Substitutions in a nanobody designed against an Arthrobacter phosphatase

The target is a serine/threonine protein phosphatase from Arthrobacter.

Target sequence: MVTPLPAQNTFDHLRSSDGEHVGYINLTQDGRFVPFDLLHRQRAEPMDLDEAENLLDELGLRMFTEDWWLIRDGQQEKVLICEIRRDSISVARAMPGTIAKSVDLTETIDLPLPTDRLVQTGQSA

Starting nanobody, numbered sequentially rather than by an antibody scheme: QVQLVESGGALVQPGGSLRLSCAASGFTYPIVFARWYRQAPGKEREWVAGMYDLIDKISYEDSVKGRFTISRDDARNTVYLQMNSLKPEDTAVYYCNVYAGRSYWGQGTQVTVSS

A model of the two together, with the target as the first chain:
Amino acid sequence: MVTPLPAQNTFDHLRSSDGEHVGYINLTQDGRFVPFDLLHRQRAEPMDLDEAENLLDELGLRMFTEDWWLIRDGQQEKVLICEIRRDSISVARAMPGTIAKSVDLTETIDLPLPTDRLVQTGQSA
Amino acid sequence: QVQLVESGGALVQPGGSLRLSCAASGFTYPIVFARWYRQAPGKEREWVAGMYDLIDKISYEDSVKGRFTISRDDARNTVYLQMNSLKPEDTAVYYCNVYAGRSYWGQGTQVTVSS
Repeated sequence: MVTPLPAQNTFDHLRSSDGEHVGYINLTQDGRFVPFDLLHRQRAEPMDLDEAENLLDELGLRMFTEDWWLIRDGQQEKVLICEIRRDSISVARAMPGTIAKSVDLTETIDLPLPTDRLVQTGQSA
Repeated sequence: QVQLVESGGALVQPGGSLRLSCAASGFTYPIVFARWYRQAPGKEREWVAGMYDLIDKISYEDSVKGRFTISRDDARNTVYLQMNSLKPEDTAVYYCNVYAGRSYWGQGTQVTVSS
């Protein structure tokens, strides 16, 4: 089951090195901060602001280079992330036998965020 | 260039008042919250007050409640700390902290309350 970003008190976080949007931070009622990545996944328990910022800066945009599998018709299909928008994500099938990051752009699939249809290597879905 | 510049720190007698200012410039992302911290010599920096505009929440550390007021002037992009009924234990360097896509800190302004 996926949980949406908290609707209140959630702010964009921009990476200090280049200003790229790398995630979100939620301010809790007791003054702590919860980091969420671009896929809206909670990445740690509530923490201090600088810790949440550092965590998201370290995560950065690595999801674009990591392996993902789309759960589709009871199967897992290897995909690459093409684009992440605030409330959706576009993925495409990874083309075997091609140089890295080759995708079939005519077969992109858009998913709402958050989603439980994308899984990573070495983890149970 | 992003800058936060605190001003208004001074030497005052107990019971006096000061208004600290934190002027923000060069920000291209909106400021979503602002906080004041202070650090006395030999002590850790401590939170004093916070203004969380998107949630309409203002909160204060217990020892300053009723004496200090955080406020903001959006037209001047400036955050204030009005400090009344000052006590010697309020002596510290006061720092402005804002979040606008990431957190930023000012250089600090010295407040000295001398008996």

All structures and outcomes here are computed predictions, not experimental measurements.

Where does the design with V to I at position 32 stand in predicted binding, taking the starting nanobody as the reference?

Result: Ahead of the reference. This CDR1 residue rests against target F11 both before and after, and binder I55 gains a contact with target Q29. The extra carbon of isoleucine may fill the space beside the aromatic ring more completely. This design becomes the reference.

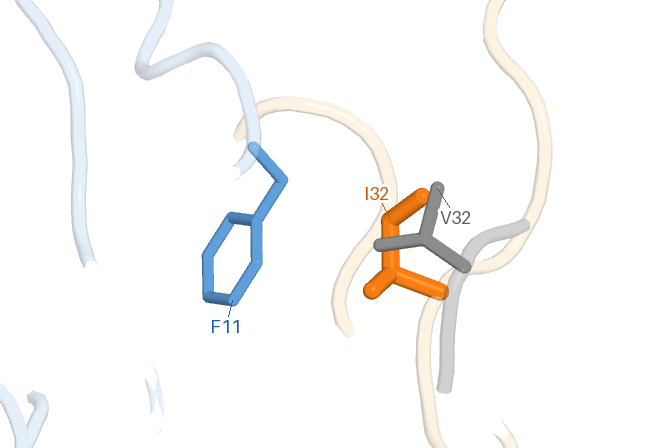
V to I at position 32 beside target F11, with the old side chain in gray, the new one in orange and the target in blue. Here and below, any dashes link polar atoms that lie close in one sampled model; the text counts only contacts that most of the models share.

What happens to predicted binding with Y to W at position 29 and I to E at position 32?

Result: It gets much weaker, and the binder cannot be placed reliably. In the reference, binder Y29 hydrogen-bonds to target D12 and touches D12 and L14, while binder I32 meets target F11. A charge beside that nonpolar ring could be costly, as could the bulkier tryptophan, but their effects cannot be separated.

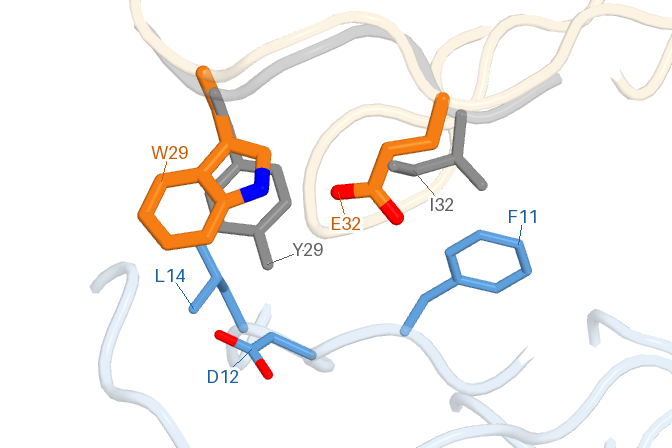
Y to W at position 29 and I to E at position 32, with target F11, D12 and L14.

Is predicted binding gained or reduced with G to Y at position 101?

Result: Gained. The CDR3 glycine hydrogen-bonds through its backbone to target H13 and the L14 backbone. Tyrosine keeps both bonds and adds a side chain lying against target F11, D12 and L14, while binder K57 picks up target D30. The added packing seems to outweigh two losses: binder Y29 leaves target D12, and binder F33 leaves target F11. Y101 joins I32 in the reference.

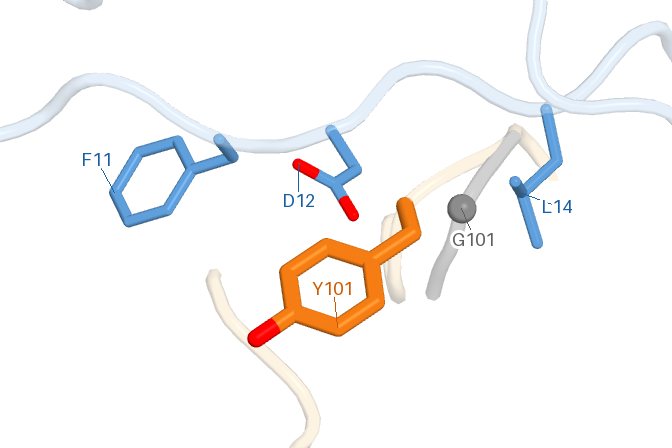
G to Y at position 101, with target F11, D12 and L14.

Does Y to W at position 101 make the nanobody a weaker predicted binder?

Result: Yes, a weaker one. Tryptophan still touches target D12 and L14 and keeps the backbone bond to L14, but loses F11 and the bond to H13. Binder R102 also loses its bond to the target R15 backbone. The larger ring may shift the loop out of its favored position.

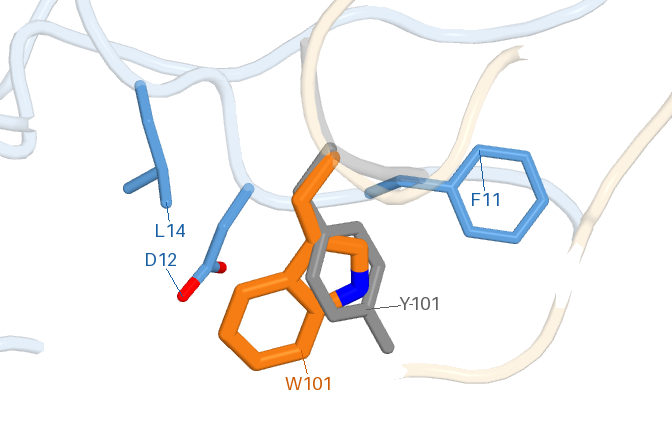
Y to W at position 101, with target F11, D12 and L14.

Where does R to K at position 102 leave the design in predicted binding?

Result: Level with the reference, which keeps R102. Arginine touches target L14 and S16 and hydrogen-bonds to the backbone of R15 and S16, whereas lysine retains only the L14 contact. Those bonds therefore appear dispensable, at least when a long, positive side chain remains.

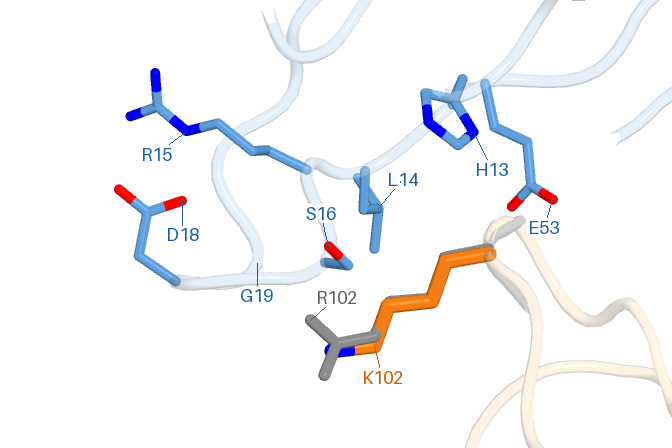
R to K at position 102, with target residues including L14, R15 and S16.

What happens to modelled binding if we go with R to D at position 102?

Result: It weakens greatly, and no dependable bound arrangement emerges. Aspartate is short, and its side chain cannot donate the hydrogen bonds that arginine gives to target R15 and S16. Since lysine manages without those bonds, the likelier problems are lost reach toward target L14 or a negative charge near an already acidic surface.

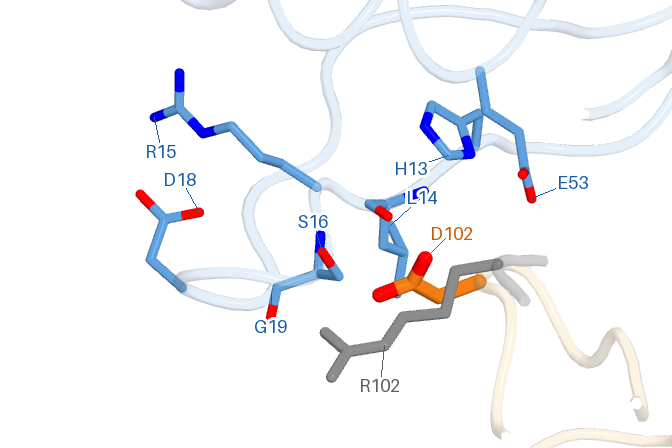
R to D at position 102, with target residues including L14, S16, D18 and E53.

Is computed binding gained or reduced with R to L at position 35 and Y to I at position 101?

Result: Greatly reduced, with no trustworthy placement of the binder. In the reference, binder R35 touches target L49, and binder Y101 covers target F11, D12 and L14. Both replacements are shorter and may fail to reach these partners, but neither can be blamed alone.

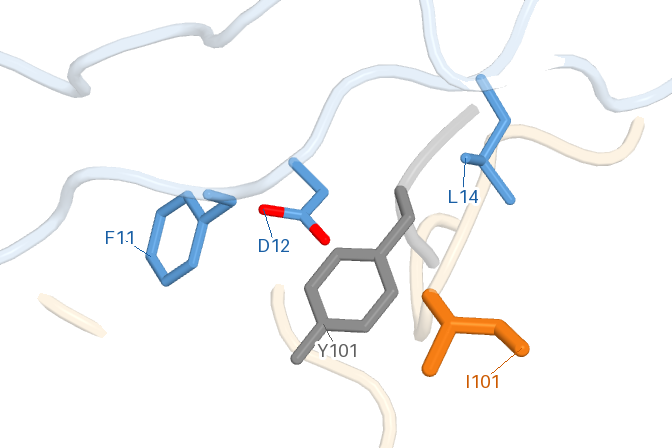
Y to I at position 101, overlaid on the reference pose, with target F11, D12 and L14.

Do Y to Q at position 52 and Y to N at position 99 make this a weaker predicted binder?

Result: Yes, far weaker, and it sits differently on the target. In the reference, binder Y52 grazes target F33, while binder Y99 hydrogen-bonds to target H13 and lies against L49 and E53. Now Q52 bonds to the target V103 backbone and touches L105, and N99 only brushes target C82 and E83. Removing the two rings together probably leaves too little to hold the original site.

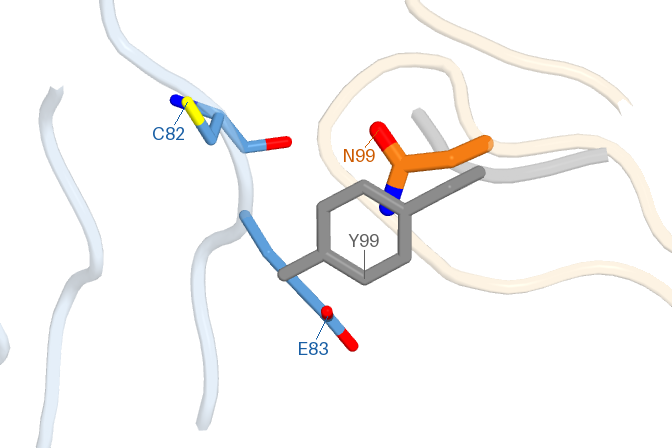
Y to N at position 99, with the earlier binder overlaid on the variant's pose beside target C82 and E83.

Where does the design with Y to E at position 99 stand in predicted binding?

Result: Far behind the reference, and its position on the target is uncertain. Glutamate removes the ring that lies against target L49 and would put a negative charge near target E53. This single substitution suggests that Y99, which combines packing with a hydrogen bond to target H13, is an anchor.

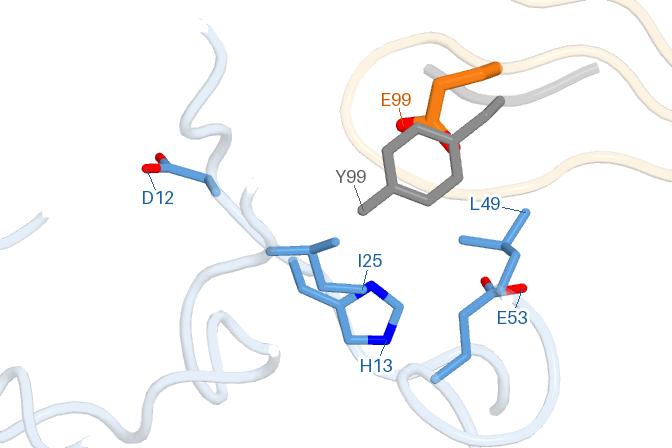
Y to E at position 99, overlaid on the reference pose, with target residues including H13, L49 and E53.

What happens to predicted binding with I to N at position 55?

Result: It drops sharply, and no convincing complex is obtained. The CDR2 isoleucine nestles against target L27 and Q29. Asparagine is similar in size but polar, so it is probably a poor partner for the leucine, whose side chain offers an amide no hydrogen bonds.

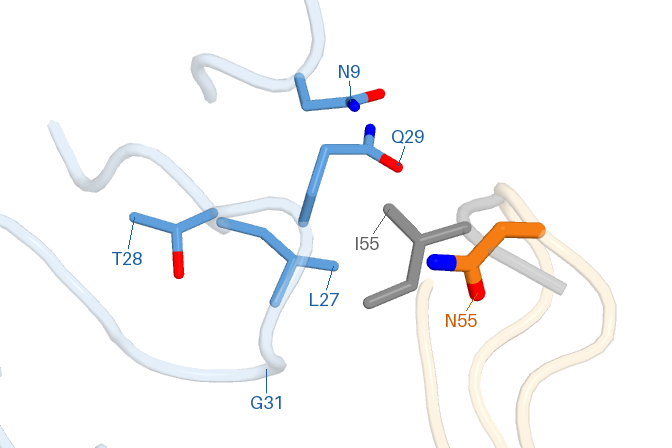
I to N at position 55, overlaid on the reference pose, with target residues including L27 and Q29.

Is modelled binding gained or reduced with Y to T at position 101?

Result: Reduced. Threonine keeps the backbone bonds to target H13 and L14 and still touches L14, but does not reach F11 or D12. Binder R102 also loses its bonds to the target R15 and S16 backbone. The smaller side chain apparently covers too little of this patch.

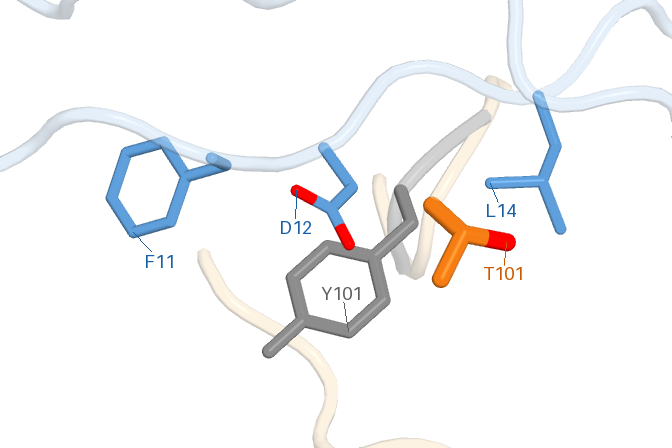
Y to T at position 101, with target F11, D12 and L14.

Is the nanobody expected to bind more weakly with Y to N at position 101?

Result: Yes, it is a weaker predicted binder. Asparagine holds only target L14, through packing and the backbone bond, and gives up F11, D12 and H13. Binder R102 again loses both bonds to the target backbone. As with threonine, reduced coverage is a plausible cause.

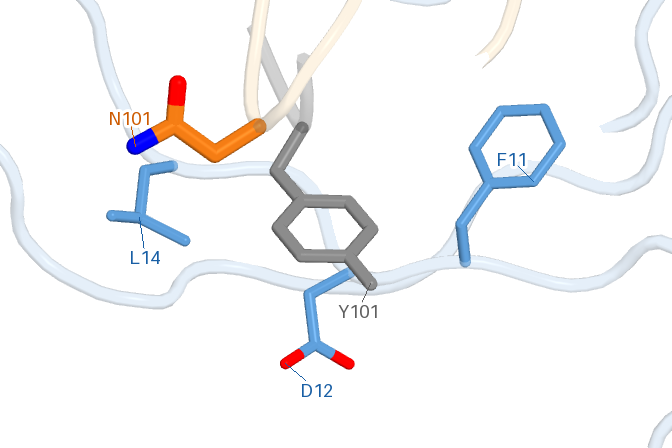
Y to N at position 101, with target F11, D12 and L14.

Where does L to W at position 54 place the design in computed binding?

Result: Far behind the reference. The CDR2 leucine sits against target F11. Tryptophan instead meets target N9, L27, G31 and F33 and hydrogen-bonds to the backbone of L27 and T28. Meanwhile binder R35, I55 and K57 lose target L49, L27 and D30, respectively. The large ring seems to make its new contacts at the expense of the surrounding fit.

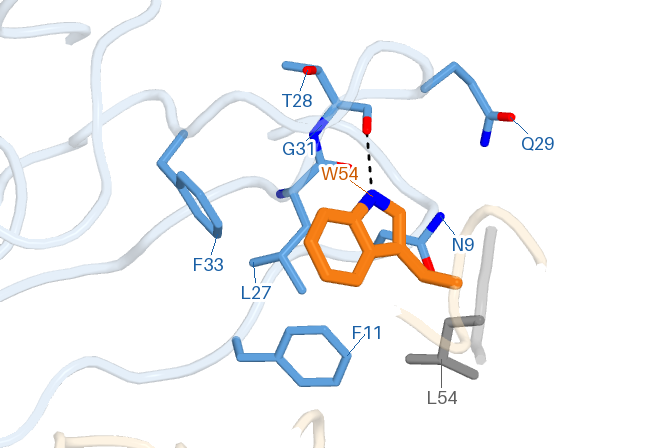
L to W at position 54, with target residues including N9, F11, L27 and F33.

What happens to predicted binding if we go with Y to R at position 101?

Result: It is roughly unchanged, and Y101 stays. Like tryptophan, arginine keeps the packing against target D12 and L14 and the L14 backbone bond, loses F11 and H13, and costs binder R102 its bond to target R15. Unlike tryptophan, it forms a salt bridge with target D12, which may offset those losses.

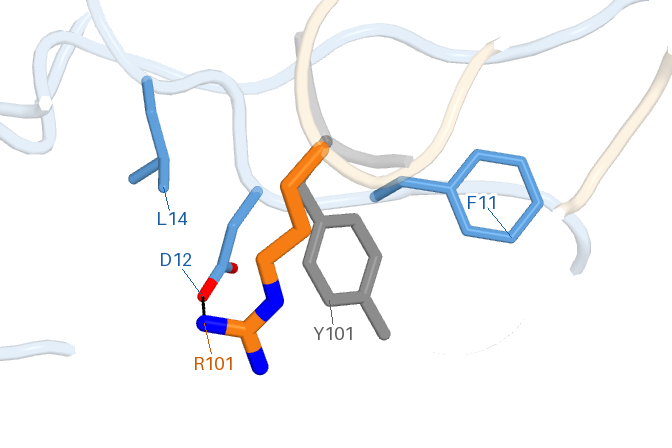
Y to R at position 101, with target F11, D12 and L14.

Is predicted binding gained or reduced with I to Y at position 55?

Result: Greatly reduced. Tyrosine keeps target L27, trades Q29 for N9, and hydrogen-bonds to N9 and the L27 backbone. Binder K57 gains a bond to the target Q29 backbone but leaves D30, while binder R35 and Y99 lose target L49 and E53, respectively. As at position 54, extra bulk seems to disturb packing across the interface despite adding hydrogen bonds.

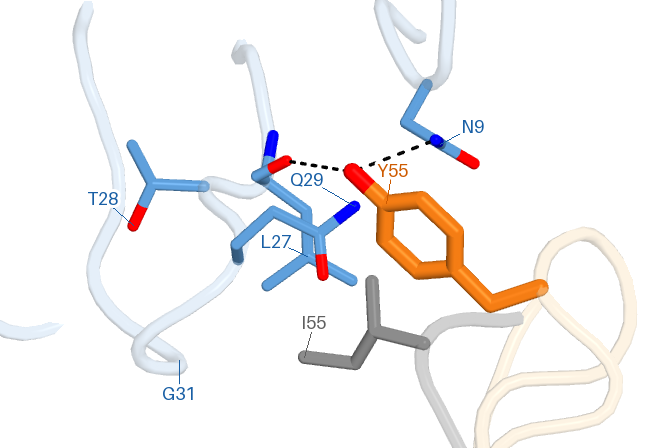
I to Y at position 55, with target residues including N9, L27 and Q29.

Do I to F at position 32 and K to L at position 57 make this a weaker predicted binder?

Result: Not weaker; it is predicted to be stronger, in fact. Position 32 still meets target F11, and position 57 still meets target D30. Binder Y99 gains contact with target F11 as binder Y101 loses it. Ring-to-ring packing at 32 or a snugger fit at 57 could help, but the contacts do not settle which matters. Both substitutions enter the reference.

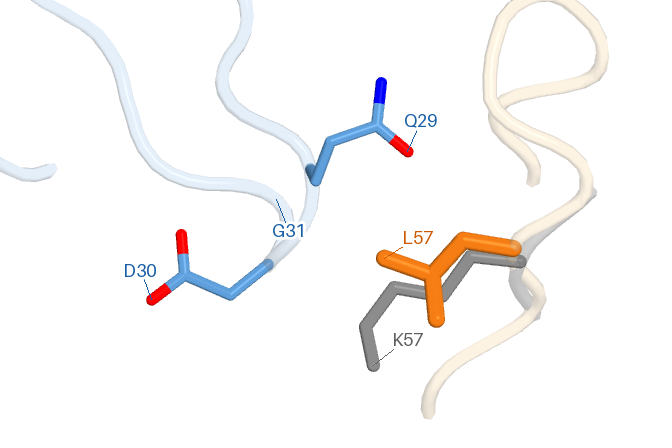
K to L at position 57, with target Q29, D30 and G31.

Where does the design with F to I at position 32 and N to F at position 97 stand in modelled binding?

Result: Level with the reference, so neither substitution is kept. Isoleucine maintains the contact with target F11, which binder Y101 also regains. F97 rests against target L49, which asparagine only skims. The substitutions may each be neutral, or a gain from one may cancel a loss from the other.

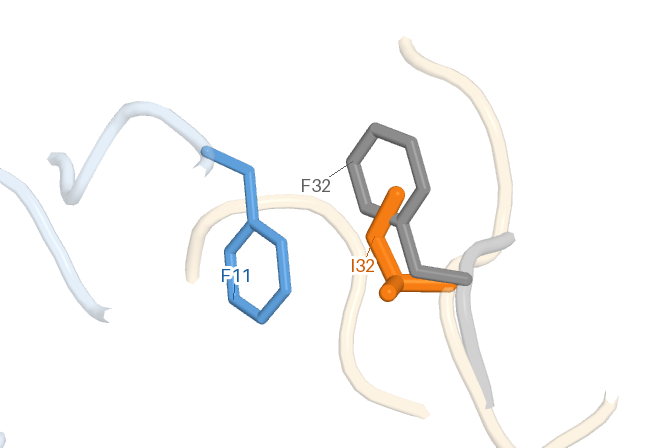
F to I at position 32, with target F11.

What happens to computed binding with L to F at position 57 and S to T at position 103?

Result: It gets much weaker. F57 keeps target D30 and adds G31, and T103 preserves both of serine's hydrogen bonds to target E53. Binder F33 gains target F11 and L27, and binder Y52 gains target F33. However, binder Y99 loses target F11, and binder R102 loses its bond to target R15. These mixed changes do not explain so large a drop or single out either substitution.

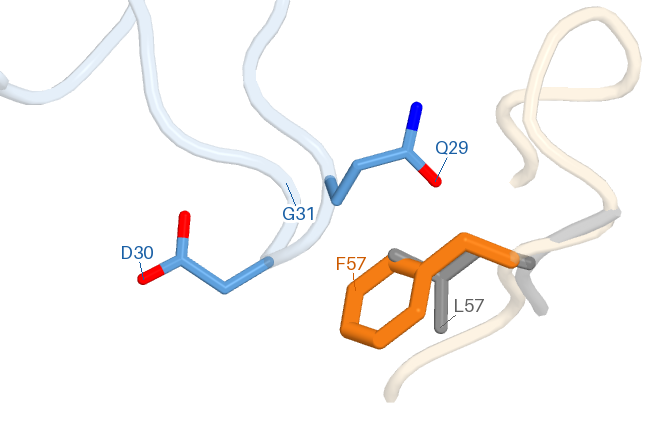
L to F at position 57, with target Q29, D30 and G31.

Is predicted binding gained or reduced with Y to A at position 101?

Result: Reduced. Alanine keeps the backbone bonds to target H13 and L14 and still touches L14, but no longer reaches D12. A new bond from binder Y99 to the target D12 backbone does not make up the difference. This suggests that the tyrosine side chain contributes beyond what its backbone provides.

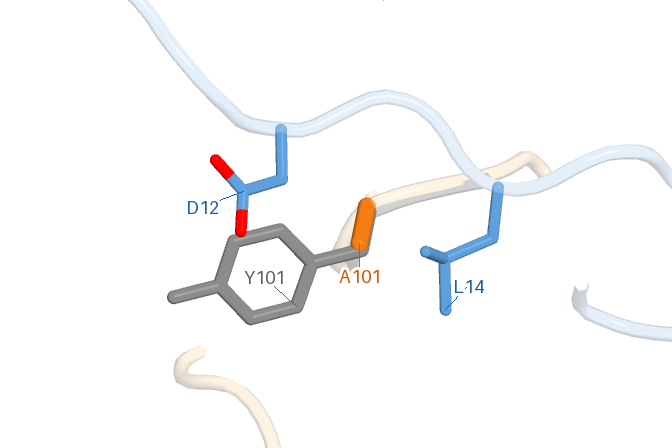
Y to A at position 101, with target D12 and L14.

The best design overall carries V to F at position 32, K to L at position 57 and G to Y at position 101. It is predicted to bind far better than the starting nanobody, and its interface is modelled with moderate confidence.

Final sequence: QVQLVESGGALVQPGGSLRLSCAASGFTYPIFFARWYRQAPGKEREWVAGMYDLIDLISYEDSVKGRFTISRDDARNTVYLQMNSLKPEDTAVYYCNVYAYRSYWGQGTQVTVSS

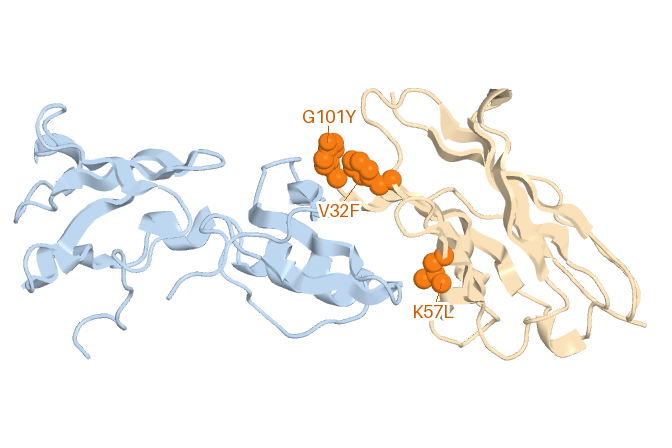
The whole final complex, with the target in pale blue, the binder in pale orange and the side chains that differ from the start as orange spheres.

The predictions favor a binder whose CDR3 pairs hydrogen bonds with side-chain packing. Tyrosine at 99 spans target F11, L49 and E53 and bonds to H13. Position 101 bonds to the target L14 backbone and does best with tyrosine, or with arginine forming a salt bridge to target D12. Position 102 suits a long, positive residue, either arginine or lysine. Binder S103 hydrogen-bonds to target E53, though its contribution is not tested alone.

In the other loops, the predictions favor hydrophobic side chains of fitting size: phenylalanine or isoleucine at 32 and leucine at 54 against target F11, and isoleucine at 55 against target L27 and Q29. Leucine at 57, beside target D30, is favored as part of a pair with F32. Binder Y29, F33, R35 and Y52 complete the packing.

The predictions argue against acidic residues at 99 and 102, asparagine at 55, large aromatic rings at 54 and 55, and either small side chains or tryptophan at 101. They also caution against pursuing extra contacts at one position when the rest of the interface gives up its packing to accommodate them.